# Mutating a nanobody against a Turicibacter conserved domain protein

The starting design is a 115-residue nanobody that rests all three of its binding loops (CDRs) against a largely helical surface of a conserved domain protein from Turicibacter. Every structure and outcome below comes from computational prediction, with nothing measured in a laboratory.

Target sequence: MSVVEIHMELTNKQYALQDHLFELQHEMDLVEKNIEAHEQDPFISEEQVQSLYRHLWSLQADFNESKKELETVKKRLSELVEIVGGIMSSDF

Starting nanobody: QLQLVESGGGLVQAGGSMRLSCAASRNIRKYAVGWHRQAPGKQRELVAKIFYSLTDYADSVKGRFTISRDNTKNTVYLQMNSLKVEDTAVYYCAAQKIGEEEEYWGQGTQVTVSS

Residues are numbered sequentially along each chain, not by an antibody scheme. In CDR1, Arg29 and Lys30 form salt bridges with target Glu39 and Glu36. In CDR2, Lys49, Phe51, Leu54 and Asp56 gather around target Trp57, while Tyr52 lies against target Tyr53 and Ser53 hydrogen-bonds to target Gln50. In CDR3, Gln96, Ile98 and Gly99 converge on target Gln60, and Glu101 pairs with target Lys67. This design is the first lead, and each mutant is built from and compared with the current lead.

1. Relative to the current lead, Lys97Phe makes the nanobody a poorer predicted binder. Lys97, in CDR3, only grazes target Gln60, and the mutant cannot be placed on the target with confidence. The contacts therefore do not explain the loss. Lysine stays.

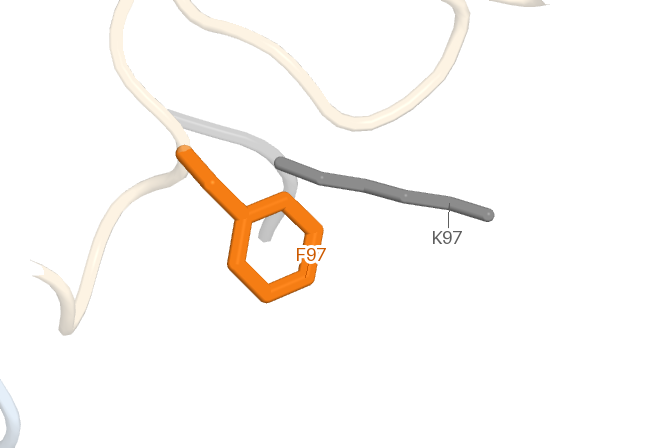
Lys97Phe, with no target residue near enough to draw; in the close-ups the old side chain is gray, the new one orange and any target residues blue. Here and below, any dashes link polar atoms that lie close in one sampled model; a bond that most other predictions lack is treated as absent in the text.

2. If Lys97Arg is engineered into the binder, the target is expected to find it an essentially unchanged partner. Arginine keeps the positive charge and the same glancing contact with target Gln60, so it appears to offer nothing new. The current lead stands.

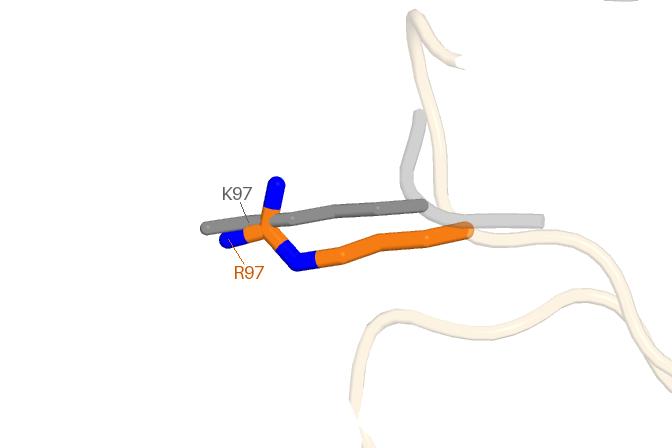
Lys97Arg, with no target residue close enough to show.

3. Probably, Arg29Gln leaves the nanobody binding about as tightly in the model. This CDR1 position loses its salt bridge to target Glu39 and finds no lasting replacement, while binder Gly99 loses its backbone hydrogen bond to target Gln25. Neither link seems essential here, but without a gain the mutation is not adopted.

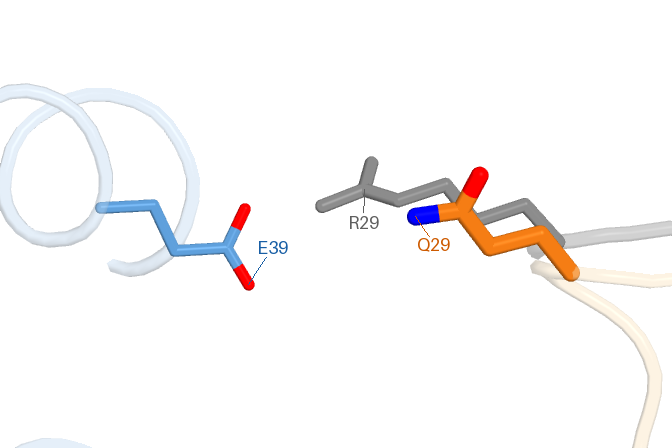
Arg29Gln beside target Glu39.

4. When Phe51His is put into the binder, predicted affinity falls. Phe51, in CDR2, presses against target Leu56 and Trp57, whereas the histidine mutant has no reliable modelled placement. A smaller, more polar ring plausibly suits this hydrophobic patch less well. Phenylalanine is retained.

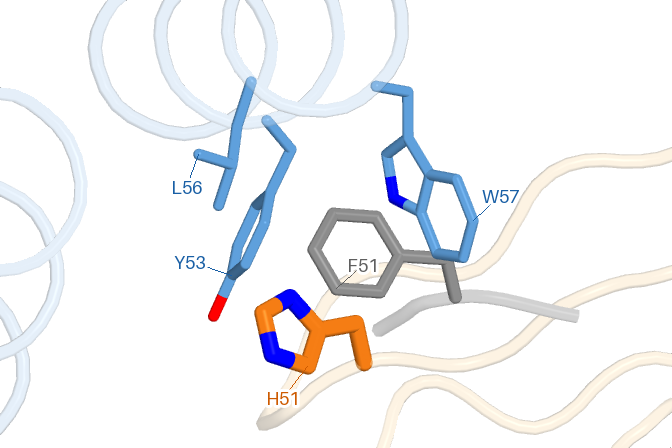
Phe51His with target Tyr53, Leu56 and Trp57.

5. Compared with the current lead, Gly99Phe gives a poorer computed binder. The backbone of Gly99, in CDR3, hydrogen-bonds to target Gln25 and Gln60; with phenylalanine, the arrangement of the complex becomes uncertain. A rigid, bulky ring may be hard to fit while preserving those bonds. The mutation is set aside.

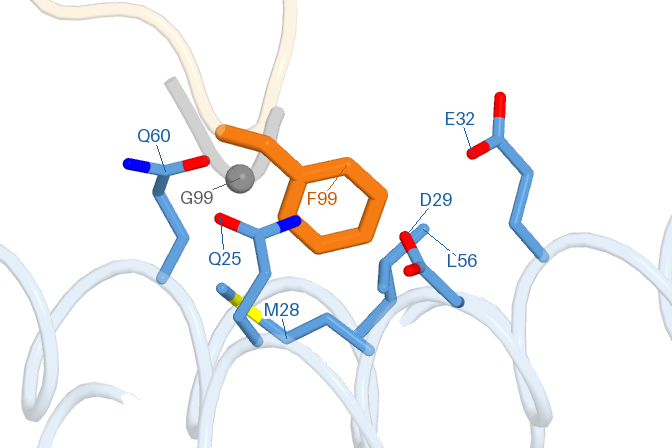
Gly99Phe among target Gln25, Met28, Asp29, Glu32, Leu56 and Gln60.

6. With Gly99Lys engineered in, the target is predicted to find the nanobody a tighter partner. The backbone bond to target Gln25 goes, but the one to Gln60 survives. The new side chain lies along target Met28 and forms salt bridges with target Asp29 and Glu32. A flexible hydrocarbon stem with a positive tip seems well matched to a nonpolar residue bordered by acids. This mutant becomes the current lead.

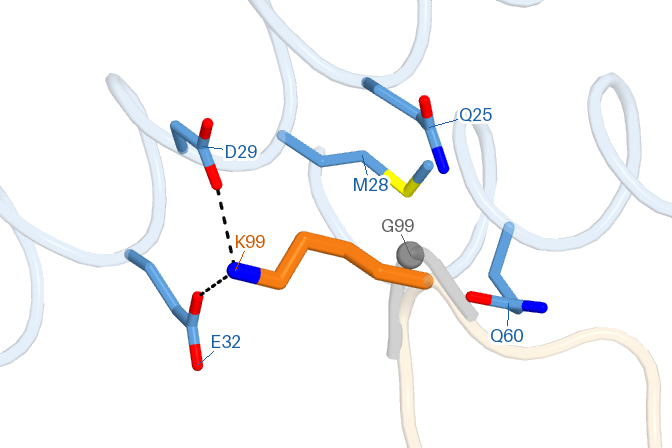
Gly99Lys with target Gln25, Met28, Asp29, Glu32 and Gln60.

7. Ala32Phe is expected to leave the nanobody binding more tightly. Alanine at this CDR1 position makes no persistent contact, but phenylalanine reaches target Trp57 and Gln60. The backbone of binder Glu100 also gains a hydrogen bond to target Gln60. The ring probably fills space that a methyl group leaves open. Phe32 joins Lys99 in the current lead.

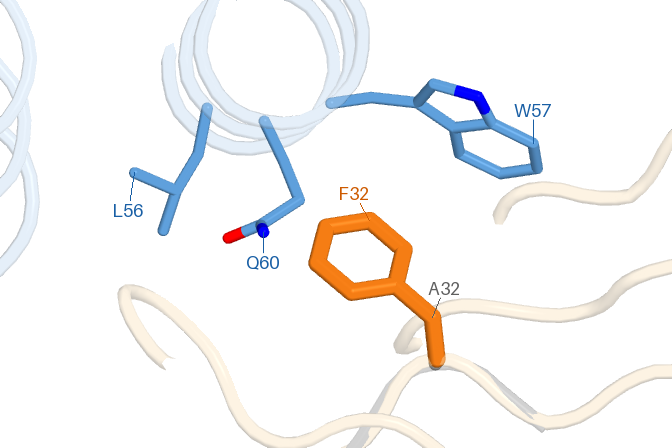
Ala32Phe with target Leu56, Trp57 and Gln60.

8. When Ile50Asn is introduced, computed affinity roughly holds. Either residue at this CDR2 position only brushes target Trp57, which may be why exchanging a hydrophobic side chain for a polar one matters so little. Isoleucine stays.

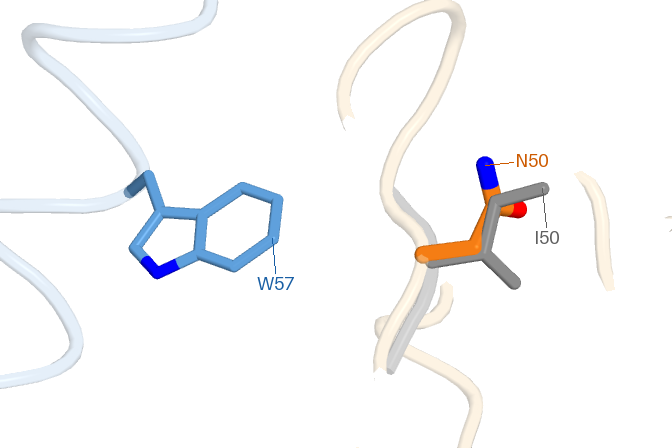
Ile50Asn near target Trp57.

9. Relative to the current lead, Asp56Val makes a roughly equivalent predicted binder. Valine rests against target Trp57 as aspartate does, suggesting that this CDR2 contact does not depend on charge. Binder Lys99 gains a backbone hydrogen bond to target Gln25, with no evident net benefit. The mutation is not carried forward.

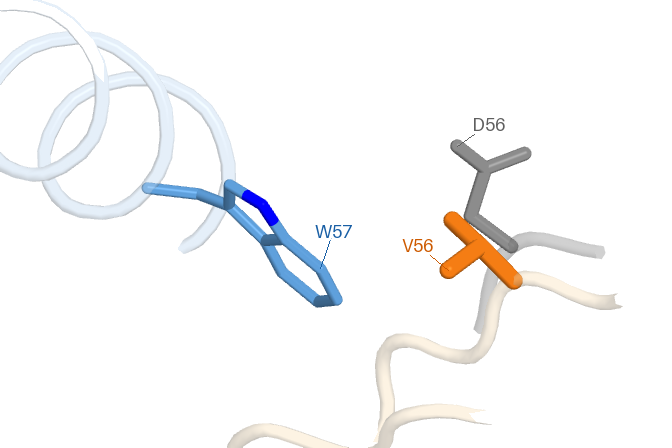
Asp56Val beside target Trp57.

10. If Phe51Asn is built into the binder, the target is predicted to find it a far looser partner. Phenylalanine touches both Leu56 and Trp57 of the target, while asparagine keeps only Trp57. Together with the histidine mutant, this suggests that the position needs a large nonpolar surface. Phe51 remains.

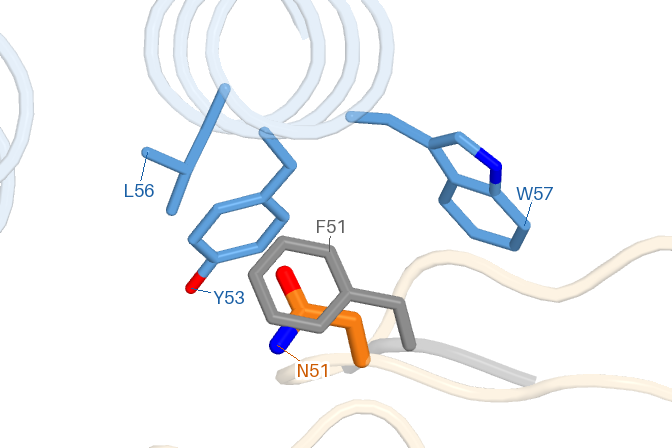
Phe51Asn with target Tyr53, Leu56 and Trp57.

11. Ser53Thr is modelled as leaving the nanobody binding about as tightly. Both side chains carry a hydroxyl, and both residues hydrogen-bond from CDR2 to target Gln50. The extra methyl group appears to be tolerated without contributing, and the current lead keeps serine.

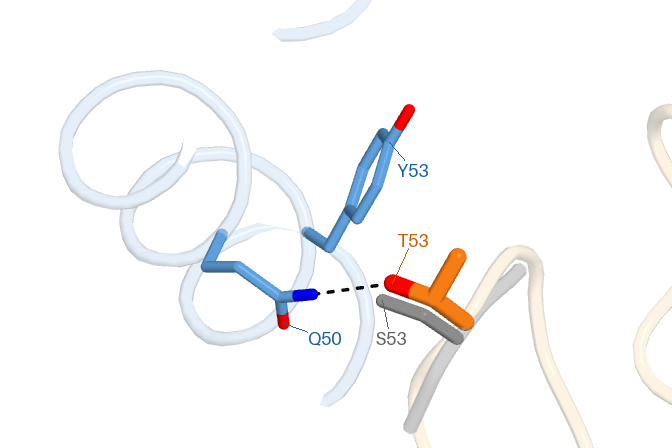
Ser53Thr with target Gln50 and Tyr53.

12. When Phe32His is put into the binder, expected affinity falls. Histidine still meets target Trp57 and Gln60, so the contact partners alone do not explain the difference. Since phenylalanine also outperforms alanine here, a large hydrophobic face is probably what helps. Phe32 is kept.

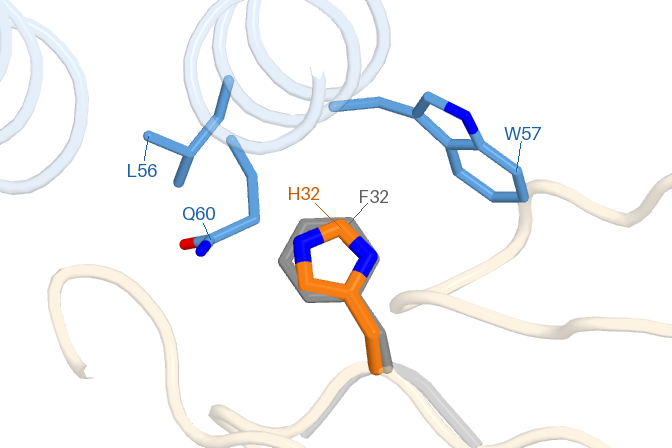
Phe32His with target Leu56, Trp57 and Gln60.

13. Against the current lead, Ser53Asn and Leu54Phe together make a far poorer predicted binder. Asn53 touches target Tyr53, and its hydrogen bond with target Gln50 now involves the backbone. Phe54 meets target Tyr53, Arg54 and Trp57 just as leucine does, but binder Asp56 loses contact with that tryptophan. Two larger side chains may crowd CDR2, although neither mutation can be blamed individually. Both are dropped.

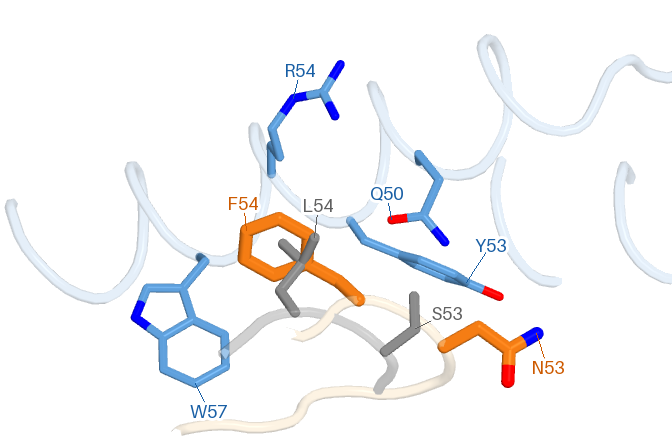
Ser53Asn and Leu54Phe with target Gln50, Tyr53, Arg54 and Trp57.

14. If Tyr52Arg and Lys99Gly are engineered in together, the target is expected to find the nanobody a tighter partner. In CDR2, Arg52 preserves tyrosine's contact with target Tyr53 and adds salt bridges to target Glu36 and Glu39. Gly99 gives up lysine's contacts with target Met28, Asp29 and Glu32, keeping the backbone bond to Gln60. Elsewhere in the binder, Arg29 replaces Lys30 as a partner of target Glu36, Phe32 reaches target Leu56, Phe51 reaches target Tyr53, and Asp56 leaves target Trp57. Arginine's charge pairing is a plausible source of the gain, but the two mutations are not tested separately on this lead. Both are carried forward.

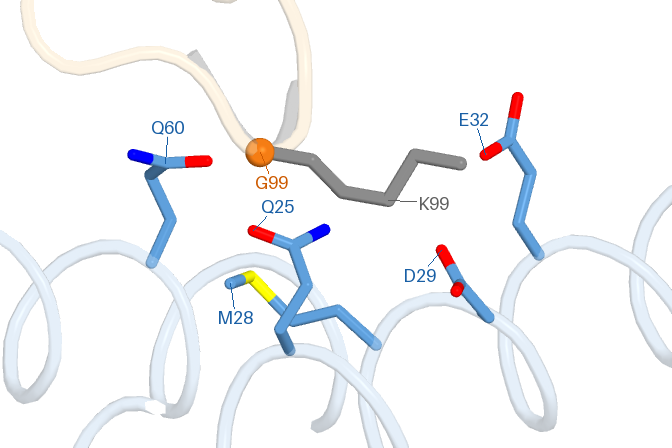
Lys99Gly with target Gln25, Met28, Asp29, Glu32 and Gln60.

15. Gly99Ile is predicted to leave the nanobody binding far less tightly. Isoleucine retains the backbone bond to target Gln60 and adds contacts with target Gln25, Met28 and Asp29. However, target Gln60 loses its packing against binder Gln96 and its hydrogen bond to the backbone of binder Glu100. Unlike glycine or flexible lysine, a side chain branched close to the backbone may distort the loop, and it offers the nearby acids no charge partner. Glycine stays.

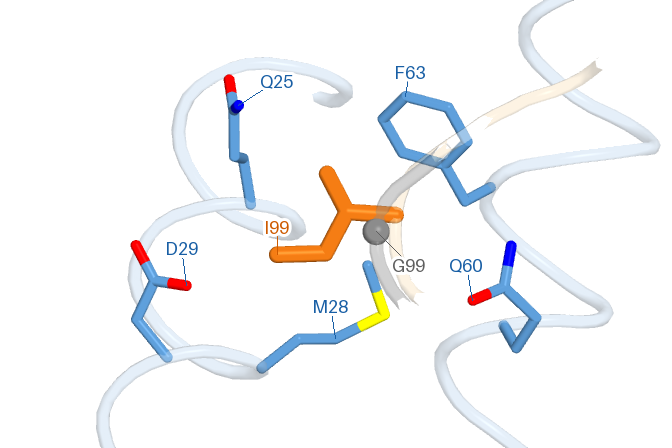
Gly99Ile among target Gln25, Met28, Asp29, Gln60 and Phe63.

16. When Ile98Val is put into the binder, predicted affinity is about the same. The shorter CDR3 side chain still lies against target Glu32 and Leu56, so the missing carbon seems dispensable. Binder Lys30 loses a salt bridge to target Glu32 at little apparent cost. The current lead is unchanged.

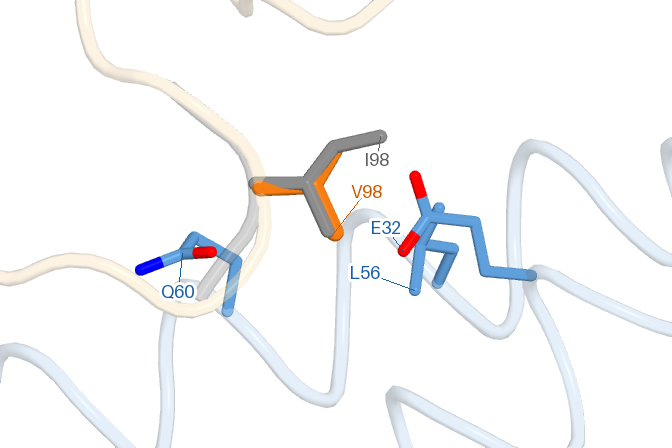
Ile98Val with target Glu32, Leu56 and Gln60.

The best design overall is mutant 14. It differs from the start by Ala32Phe and Tyr52Arg, position 99 having returned to glycine. It is predicted to be a far better binder than the starting nanobody, with moderate confidence in the modelled interface.

Final nanobody: QLQLVESGGGLVQAGGSMRLSCAASRNIRKYFVGWHRQAPGKQRELVAKIFRSLTDYADSVKGRFTISRDNTKNTVYLQMNSLKVEDTAVYYCAAQKIGEEEEYWGQGTQVTVSS

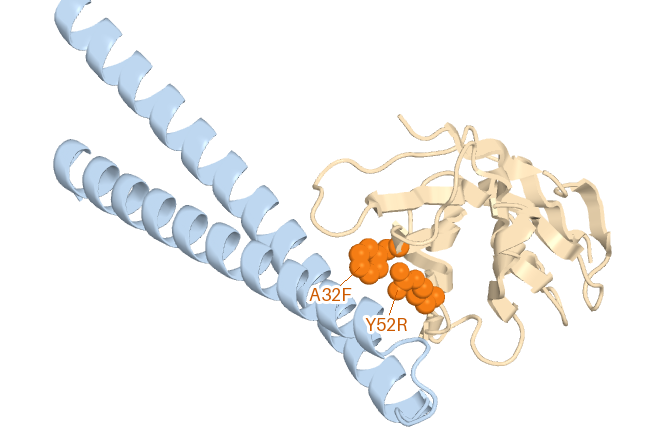
The whole final complex, with the target pale blue, the binder pale orange and the side chains that differ from the start as orange spheres.

Against this target, the predictions favor a hydrophobic center flanked by complementary charges. Binder Phe32, Phe51 and Leu54 together cover the patch formed by target Tyr53, Leu56 and Trp57. Beside it, binder Arg52, Arg29 and Lys30 meet the acidic stripe of target Glu32, Glu36 and Glu39, although Arg29 is replaceable in the starting design. CDR3 holds target Gln60 through Gln96 and the backbone of residues 99 and 100, while Gln96 also bonds to target Asn64 and Glu101 pairs with target Lys67.

The predictions also favor a small hydroxyl residue at binder position 53, isoleucine or valine at 98, and lysine or arginine at 97. Position 99 accepts glycine or lysine, with lysine ahead in the only direct comparison. Positions 50 and 56 tolerate the substitutions tried. The changes to avoid are smaller polar residues at 32 or 51, phenylalanine at 97, bulky hydrophobic residues at 99, and the combination of Asn53 with Phe54.